# Substitutions in a nanobody designed against an IS200/IS605 family transposase

The target is a bacterial IS200/IS605 family transposase: MDENTHDWRTGRHVVYELHAHIVFVTKYRRKVMTPRVAKLLEETFGEVCERFECELEEFETDKDHAHLLVAYPPKTQLSTLVMSLKTNSSKRVREQDWPEVRQALRGDHFWSPSYCIVSCGGAPLEIVREYIRDQQKPNRKYRRKTNE

The starting nanobody, numbered sequentially like the target, is: QVQLVESGGGSVQAGGSLRLSCAASGSISSLGVVGWFRQAPGKEREGVAALFIEFEIPYYANSVKGRFTVSLDNAKNTVYLQMNSLKPEDTALYYCAAQGRIPPGSSTSRSNVYWGQGTQVTVSA

This is the structural model for those sequences.
Amino acid sequence: MDENTHDWRTGRHVVYELHAHIVFVTKYRRKVMTPRVAKLLEETFGEVCERFECELEEFETDKDHAHLLVAYPPKTQLSTLVMSLKTNSSKRVREQDWPEVRQALRGDHFWSPSYCIVSCGGAPLEIVREYIRDQQKPNRKYRRKTNE
Amino acid sequence: QVQLVESGGGSVQAGGSLRLSCAASGSISSLGVVGWFRQAPGKEREGVAALFIEFEIPYYANSVKGRFTVSLDNAKNTVYLQMNSLKPEDTALYYCAAQGRIPPGSSTSRSNVYWGQGTQVTVSA
């Protein structure tokens, strides 16, 4: 992949961009990350990231949490991005009124108010990035079960 | 600011177990993620496992999945790496590293990285 063709945030050349791992957990750690919930979350997070001039580079869910790898320019206020990610995704999921979500949360919030952000560039996060990429390989059929 | 000290290394026969410790100075709650790495002589450093501290979400390299477990003891400000079913190829210098979390509402966009000094693990055939 040609990195230079995808970095319009600083003109034609990559000068400096930041990466963050953002982890959201569901309210009460309820295991609501079914395939259709995960797909809607990924779509919504991608759209929000684009509006903030960011890129959703990697996305993974497992039962009760979502893990995002986001590329962002240094000017981005991460707290504002996080608020938009949570608000928009919660709204869209609740609008579906899917029984696995309604029954587990009983009308409460989709996300816990807590979240974790760790900015990339350090060695510990390379393990996480590799794990996420391995989960998206085509030959990993059992990897797509979100309630495991 | 934060110092990491590894311990628990040693020599063990193949099939045995060891538990490594990564003790953090100060409150471990300021860290976002702690990772374990290893490096054998003449080889590149490789990642082994990572733990997102607040939610205790673990990640593992494929070569150790099912054999190693990472965990947190918050009261002791310590992350553990339990290594079971050890093989000679697990022989390496093991060390931990951590990145600070970005506090909610913070304007900063960089996490600091902290490294430990390492502890040797030797697995005999």

All structures and binding effects described here are computed, not measured.

1. The first step combines A50P, F52L and Y59R in the nanobody's CDR2. Ala50 rests against the target's Ile127, Phe52 against His21, Val23, His67, Leu125 and Val128, and Tyr59 against Val128, Tyr131 and His67, to which it also hydrogen-bonds. Predicted binding is much weaker, so the starting design remains the parent. The variant cannot be placed reliably. Losing both aromatic rings or straining the backbone with proline could be responsible.

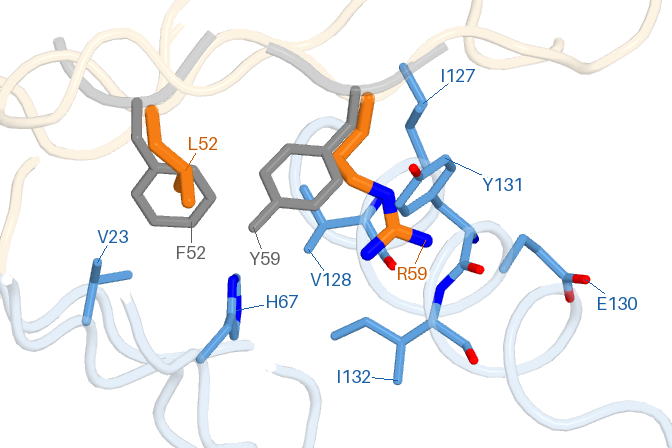
Y59R and F52L, overlaid on the parent's pose near the target's Val23, His67 and Tyr131, with old side chains gray, new ones orange and target residues blue. Dashes in these pictures mark polar contacts in a single prediction; the discussion ignores those that don't recur across predictions.

2. Next come F55L and Y59K. Phe55 lies against the target's Val23, Val25, Tyr115 and Cys116, while Tyr59 hydrogen-bonds to His67. The pair is predicted to diminish binding and is dropped. Leu55 loses Tyr115 but gains a backbone hydrogen bond to Arg29. Lys59 only grazes His65 and Tyr131, so the missing tyrosine contacts are a plausible cause.

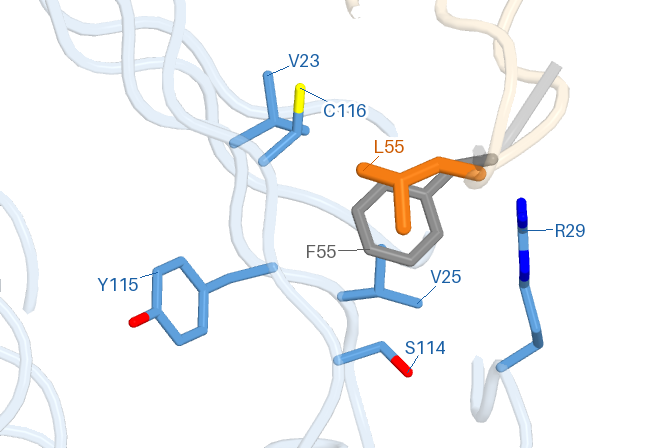
F55L beside the target's Val23, Val25, Arg29, Tyr115 and Cys116.

3. V33I in CDR1 is paired with S109G in CDR3. Val33 touches the target's Val118 and Leu125, and the Ser109 backbone hydrogen-bonds to Tyr72. Predicted binding is stronger, and this variant becomes the parent. Ile33 additionally reaches Pro124, while Gly109 gives up the hydrogen bond. Elsewhere, the nanobody's Ser111 gains a bond to Ser119 and its Arg101 loses one to Tyr115. The larger isoleucine may fill the hydrophobic patch better, though either substitution could account for the gain.

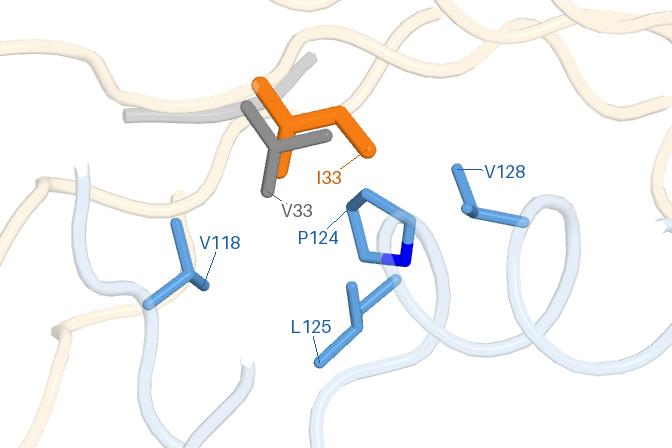
V33I with the target's Val118, Pro124, Leu125 and Val128.

4. F52I replaces a ring that, in this parent, contacts the target's His21, Val23, His67, Cys116 and Val128. The substitution is predicted to boost binding and is carried forward. Of those partners, Ile52 retains only Val23 and Cys116. Lost contacts do not explain a gain, but a compact hydrophobic side chain may sit here with less crowding.

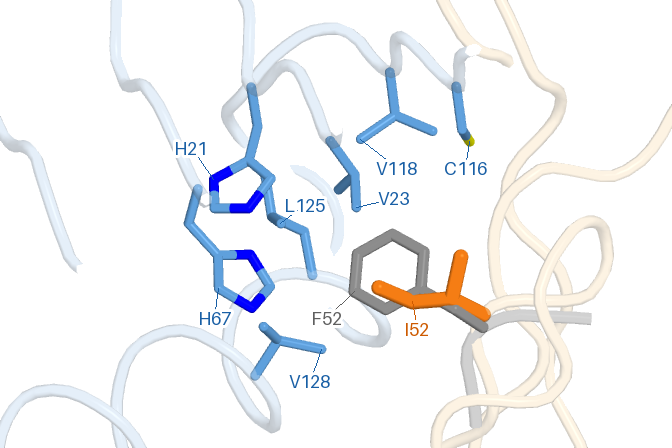
F52I among the target's His21, Val23, His67, Cys116 and Val128.

5. G100R adds a long, charged side chain in CDR3, where Gly100 only brushes the target's Val118. With it, predicted binding is much weaker, and the parent stays. Arg100 finds no new partner, while the nanobody's Ser111 loses hydrogen bonds to Ser119 and its Ile52 slips off Val23. The loop may need glycine's small size or flexibility.

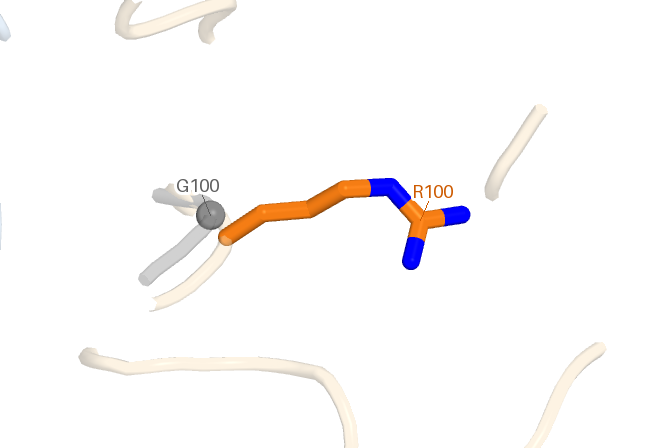
G100R, with no target residue near enough to be drawn.

6. I52K puts lysine in place of the isoleucine that meets the target's Val23 and Cys116. This is predicted to diminish binding sharply and is discarded. No dependable binding pose emerges. Burying a charge against this largely nonpolar surface is probably costly.

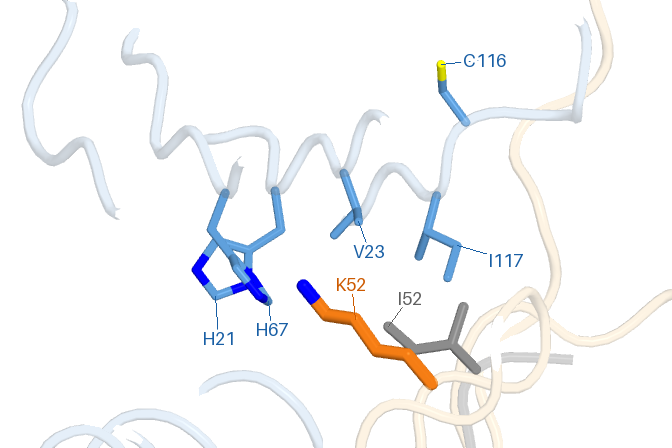
I52K near the target's His21, Val23, His67 and Cys116.

7. Here E54A accompanies G100R. Glu54 makes only glancing contact with the target's Ser114, as Gly100 does with Val118. Predicted binding is weaker, leaving the parent unchanged. Ala54 settles against Cys116, but Arg100 again adds nothing, and the nanobody's Ser111 loses a bond to the Ser119 backbone. The setback is smaller than with G100R alone, suggesting that alanine partly offsets it.

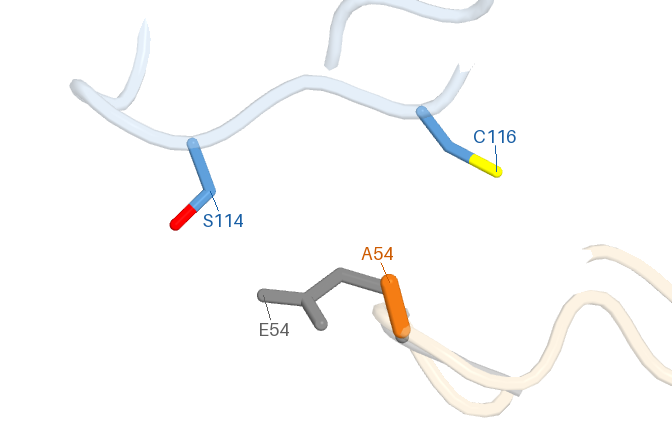
E54A beside the target's Ser114 and Cys116.

8. E54A is now combined with F55V and G105D. Glu54 skims the target's Ser114, and Gly105 skims Ser79 and Tyr115. Phe55 contacts Val23, Val25, Ser114 and Tyr115, with a backbone hydrogen bond to Arg29. Together the substitutions are predicted to boost binding, and all three enter the parent. Val55 keeps just Val25 and Ser114, and Ala54 and Asp105 remain peripheral. However, the nanobody's Ile52 now reaches Val128, and its Tyr59 gains a hydrogen bond to His65. A slimmer CDR2 may seat better, although this step cannot apportion the credit.

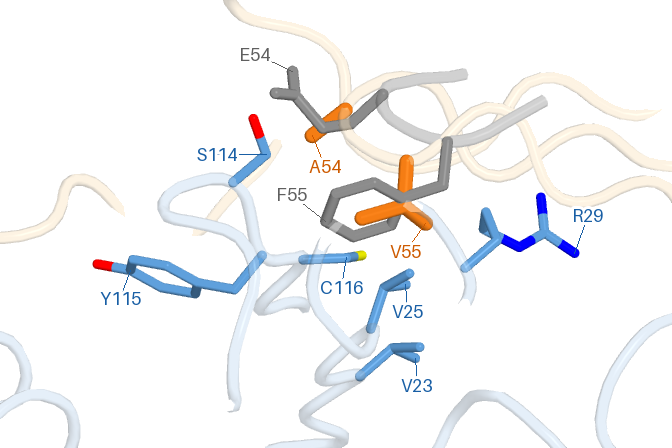
F55V and E54A near the target's Val23, Val25, Ser114 and Tyr115.

9. A98M and I102S both alter CDR3. Ala98 lightly touches the target's Pro124. Ile102 nestles against Leu78, Ile117, Val118 and Ser119, and its backbone hydrogen-bonds to that of Ile117. The variant's predicted binding is much weaker, so it is set aside. Ser102 keeps the backbone pairing and adds a hydrogen bond to Ser119, but loses Leu78, while Met98 gains nothing. The new bond may be a poor trade for hydrophobic bulk, or methionine may crowd the loop.

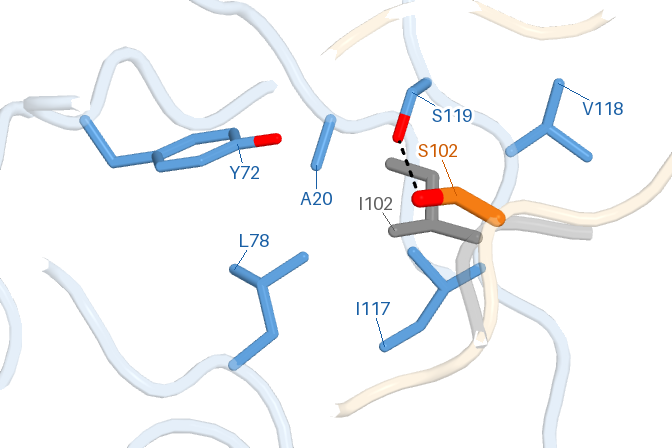
I102S with the target's Leu78, Ile117, Val118 and Ser119.

10. Y59L changes the tyrosine that hydrogen-bonds to the target's His65 and His67 and leans on His67, Val128 and Tyr131. Predicted binding becomes much weaker, and Tyr59 stays. Leucine keeps Val128 and Tyr131 but loses both histidines. This lone substitution suggests that hydrophobicity is not enough: the site seems to need tyrosine's ring and hydroxyl.

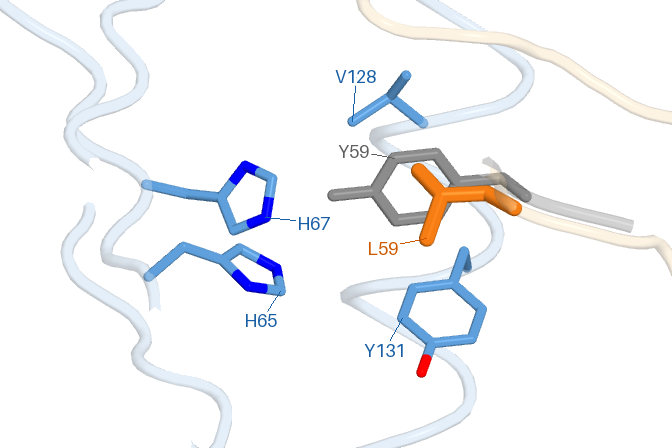
Y59L among the target's His65, His67, Val128 and Tyr131.

11. A54K and R101A affect residues with only faint contacts, Ala54 with the target's Ser114 and Tyr115, and Arg101 with Tyr115, Ile117 and Val118. They are predicted to diminish binding, and neither is kept. Lys54 finds no new partner, Ala101 drops Tyr115, and the nanobody's Ile52 loses Val128. These small shifts offer no clear explanation.

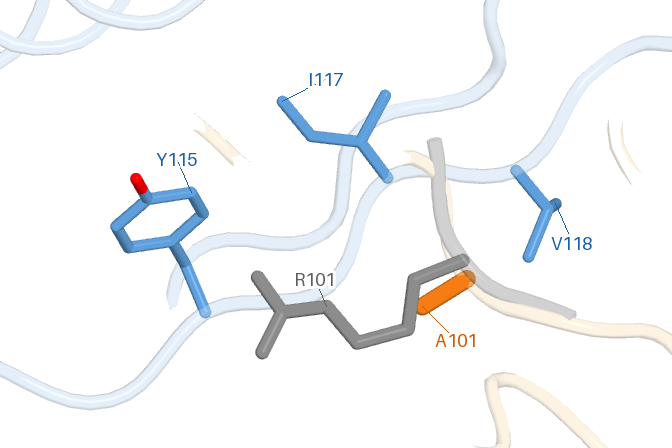
R101A near the target's Tyr115, Ile117 and Val118.

12. V113I enlarges a CDR3 residue that rests on the target's Pro124. Predicted binding is essentially unchanged, and the parent is retained. Ile113 only grazes Gly122 and Pro124, while the nanobody's Asn62 gains a hydrogen bond to Asp134. The extra carbon appears to be tolerated without filling useful space.

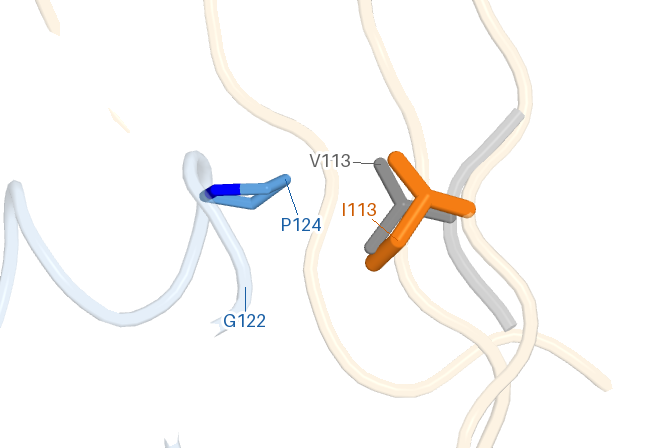
V113I beside the target's Gly122 and Pro124.

13. This step joins V55A with Q99R. Val55 contacts the target's Val25 and Ser114. Gln99 lies against Val118, Gly122 and Pro124 and hydrogen-bonds to the backbone of Ser119 and Leu125. The combination is predicted to diminish binding greatly and is not adopted. Its placement on the target is too uncertain to assign contacts. Arginine may be unable to match glutamine's snug fit as both hydrogen-bond donor and acceptor, and alanine may be too small to reach Val25.

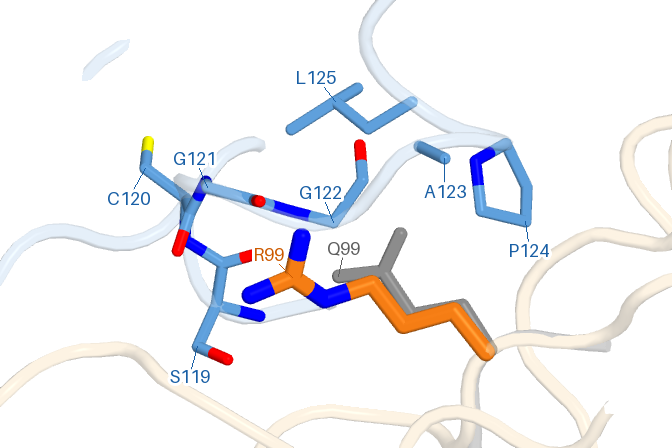
Q99R, overlaid on the parent's pose, near the target's Ser119, Gly122, Pro124 and Leu125.

14. I33V restores the starting residue, alongside S106L. Ile33 now spans the target's Val118, Pro124, Leu125 and Val128, whereas Ser106 just brushes Leu78. Predicted binding is much weaker, and the parent stands. Val33 loses Leu125 and Val128, and Leu106 makes no lasting contact. This fits step 3 in pointing to isoleucine at 33, though neither step tests it alone.

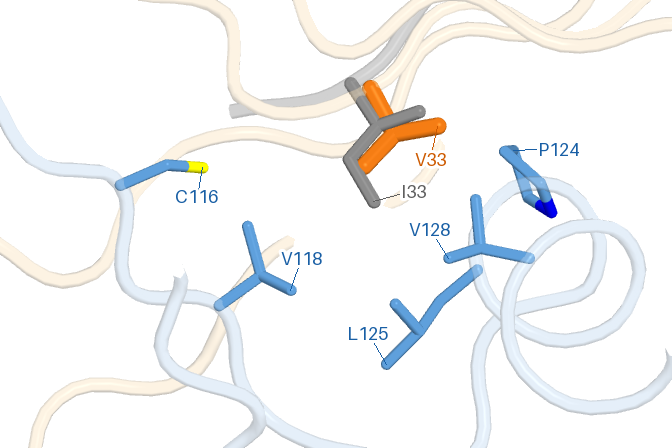
I33V with the target's Val118, Pro124, Leu125 and Val128.

15. V55W, Y59M and A98L are made together. Val55 meets the target's Val25 and Ser114, Tyr59 bonds to His65 and His67, and Ala98 grazes Pro124. These substitutions are predicted to diminish binding severely and are left behind. Trp55 spreads onto Arg29, Tyr115 and Cys116, but Met59 loses the histidine bonds and Leu98 has no stable partner. The nanobody's Ile33 also loses Pro124 and Leu125, and its Phe37 loses Ile127. Tryptophan's wider reach apparently cannot make up for losses across the interface.

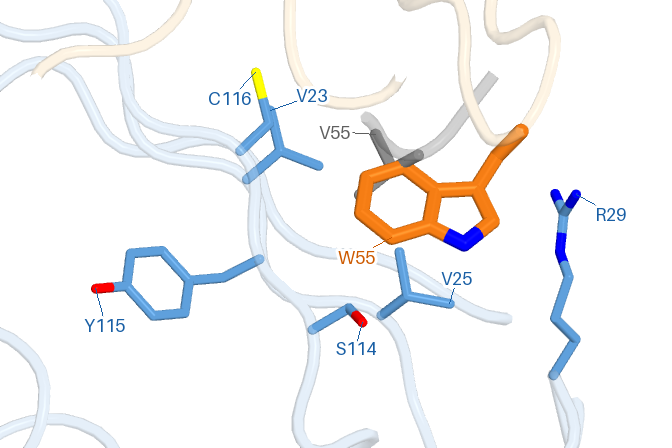
V55W against the target's Val25, Arg29, Tyr115 and Cys116.

16. A97M lengthens a residue at the base of CDR3 that has slight contact with the target's Pro124. Predicted binding is much weaker, so alanine is kept. Met97 presses against Ala123 and Pro124, but the nanobody's Val113 and Trp115 lose their hold on those same residues. Methionine probably displaces its neighbors in an already full space.

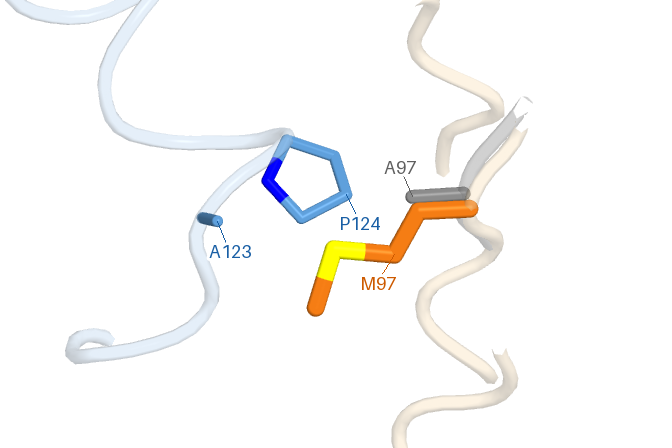
A97M beside the target's Ala123 and Pro124.

The best design is the parent from step 8, carrying V33I, F52I, E54A, F55V, G105D and S109G. Its modelled interface is confident, and its predicted binding is much stronger than that of the starting nanobody: QVQLVESGGGSVQAGGSLRLSCAASGSISSLGIVGWFRQAPGKEREGVAALIIAVEIPYYANSVKGRFTVSLDNAKNTVYLQMNSLKPEDTALYYCAAQGRIPPDSSTGRSNVYWGQGTQVTVSA

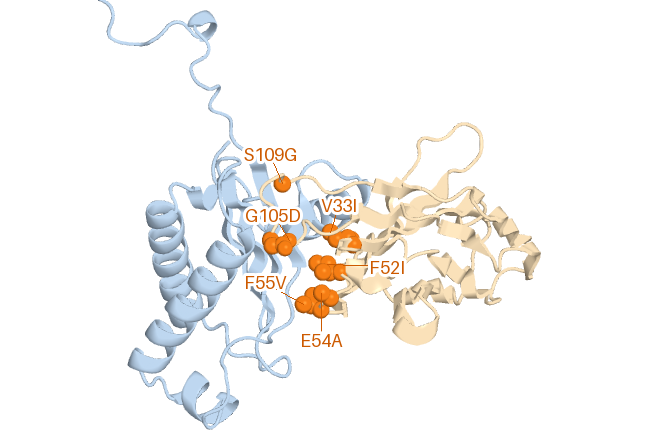
The final complex, with the target pale blue, the nanobody pale orange and side chains that differ from the start as orange spheres.

Against this target, the predictions favor moderately sized hydrophobic side chains over the nonpolar surface. The nanobody's Ile33 covers the target's Val118, Pro124, Leu125 and Val128, Ile52 meets Val23, Cys116 and Val128, and Val55 meets Val25. Its Ile102 reaches Leu78 and Ile117, while Phe37, Val113 and Trp115 gather around the target's Ala123 and Pro124.

They also favor specific polar partners: the nanobody's Tyr59 for His65 and His67, Gln99 for the backbone of Ser119 and Leu125, and Ser111 for Ser119. Single substitutions give the firmest evidence, supporting Ile52, Tyr59, Ala97 and Gly100, while the preferences at 33, 55, 99 and 102 rest on combined changes.

The predictions argue against a positive charge at nanobody position 52, replacing Tyr59, and long side chains at 97 or 100, and possibly at 98. Extra contacts made by one residue are of little use if its neighbors lose theirs.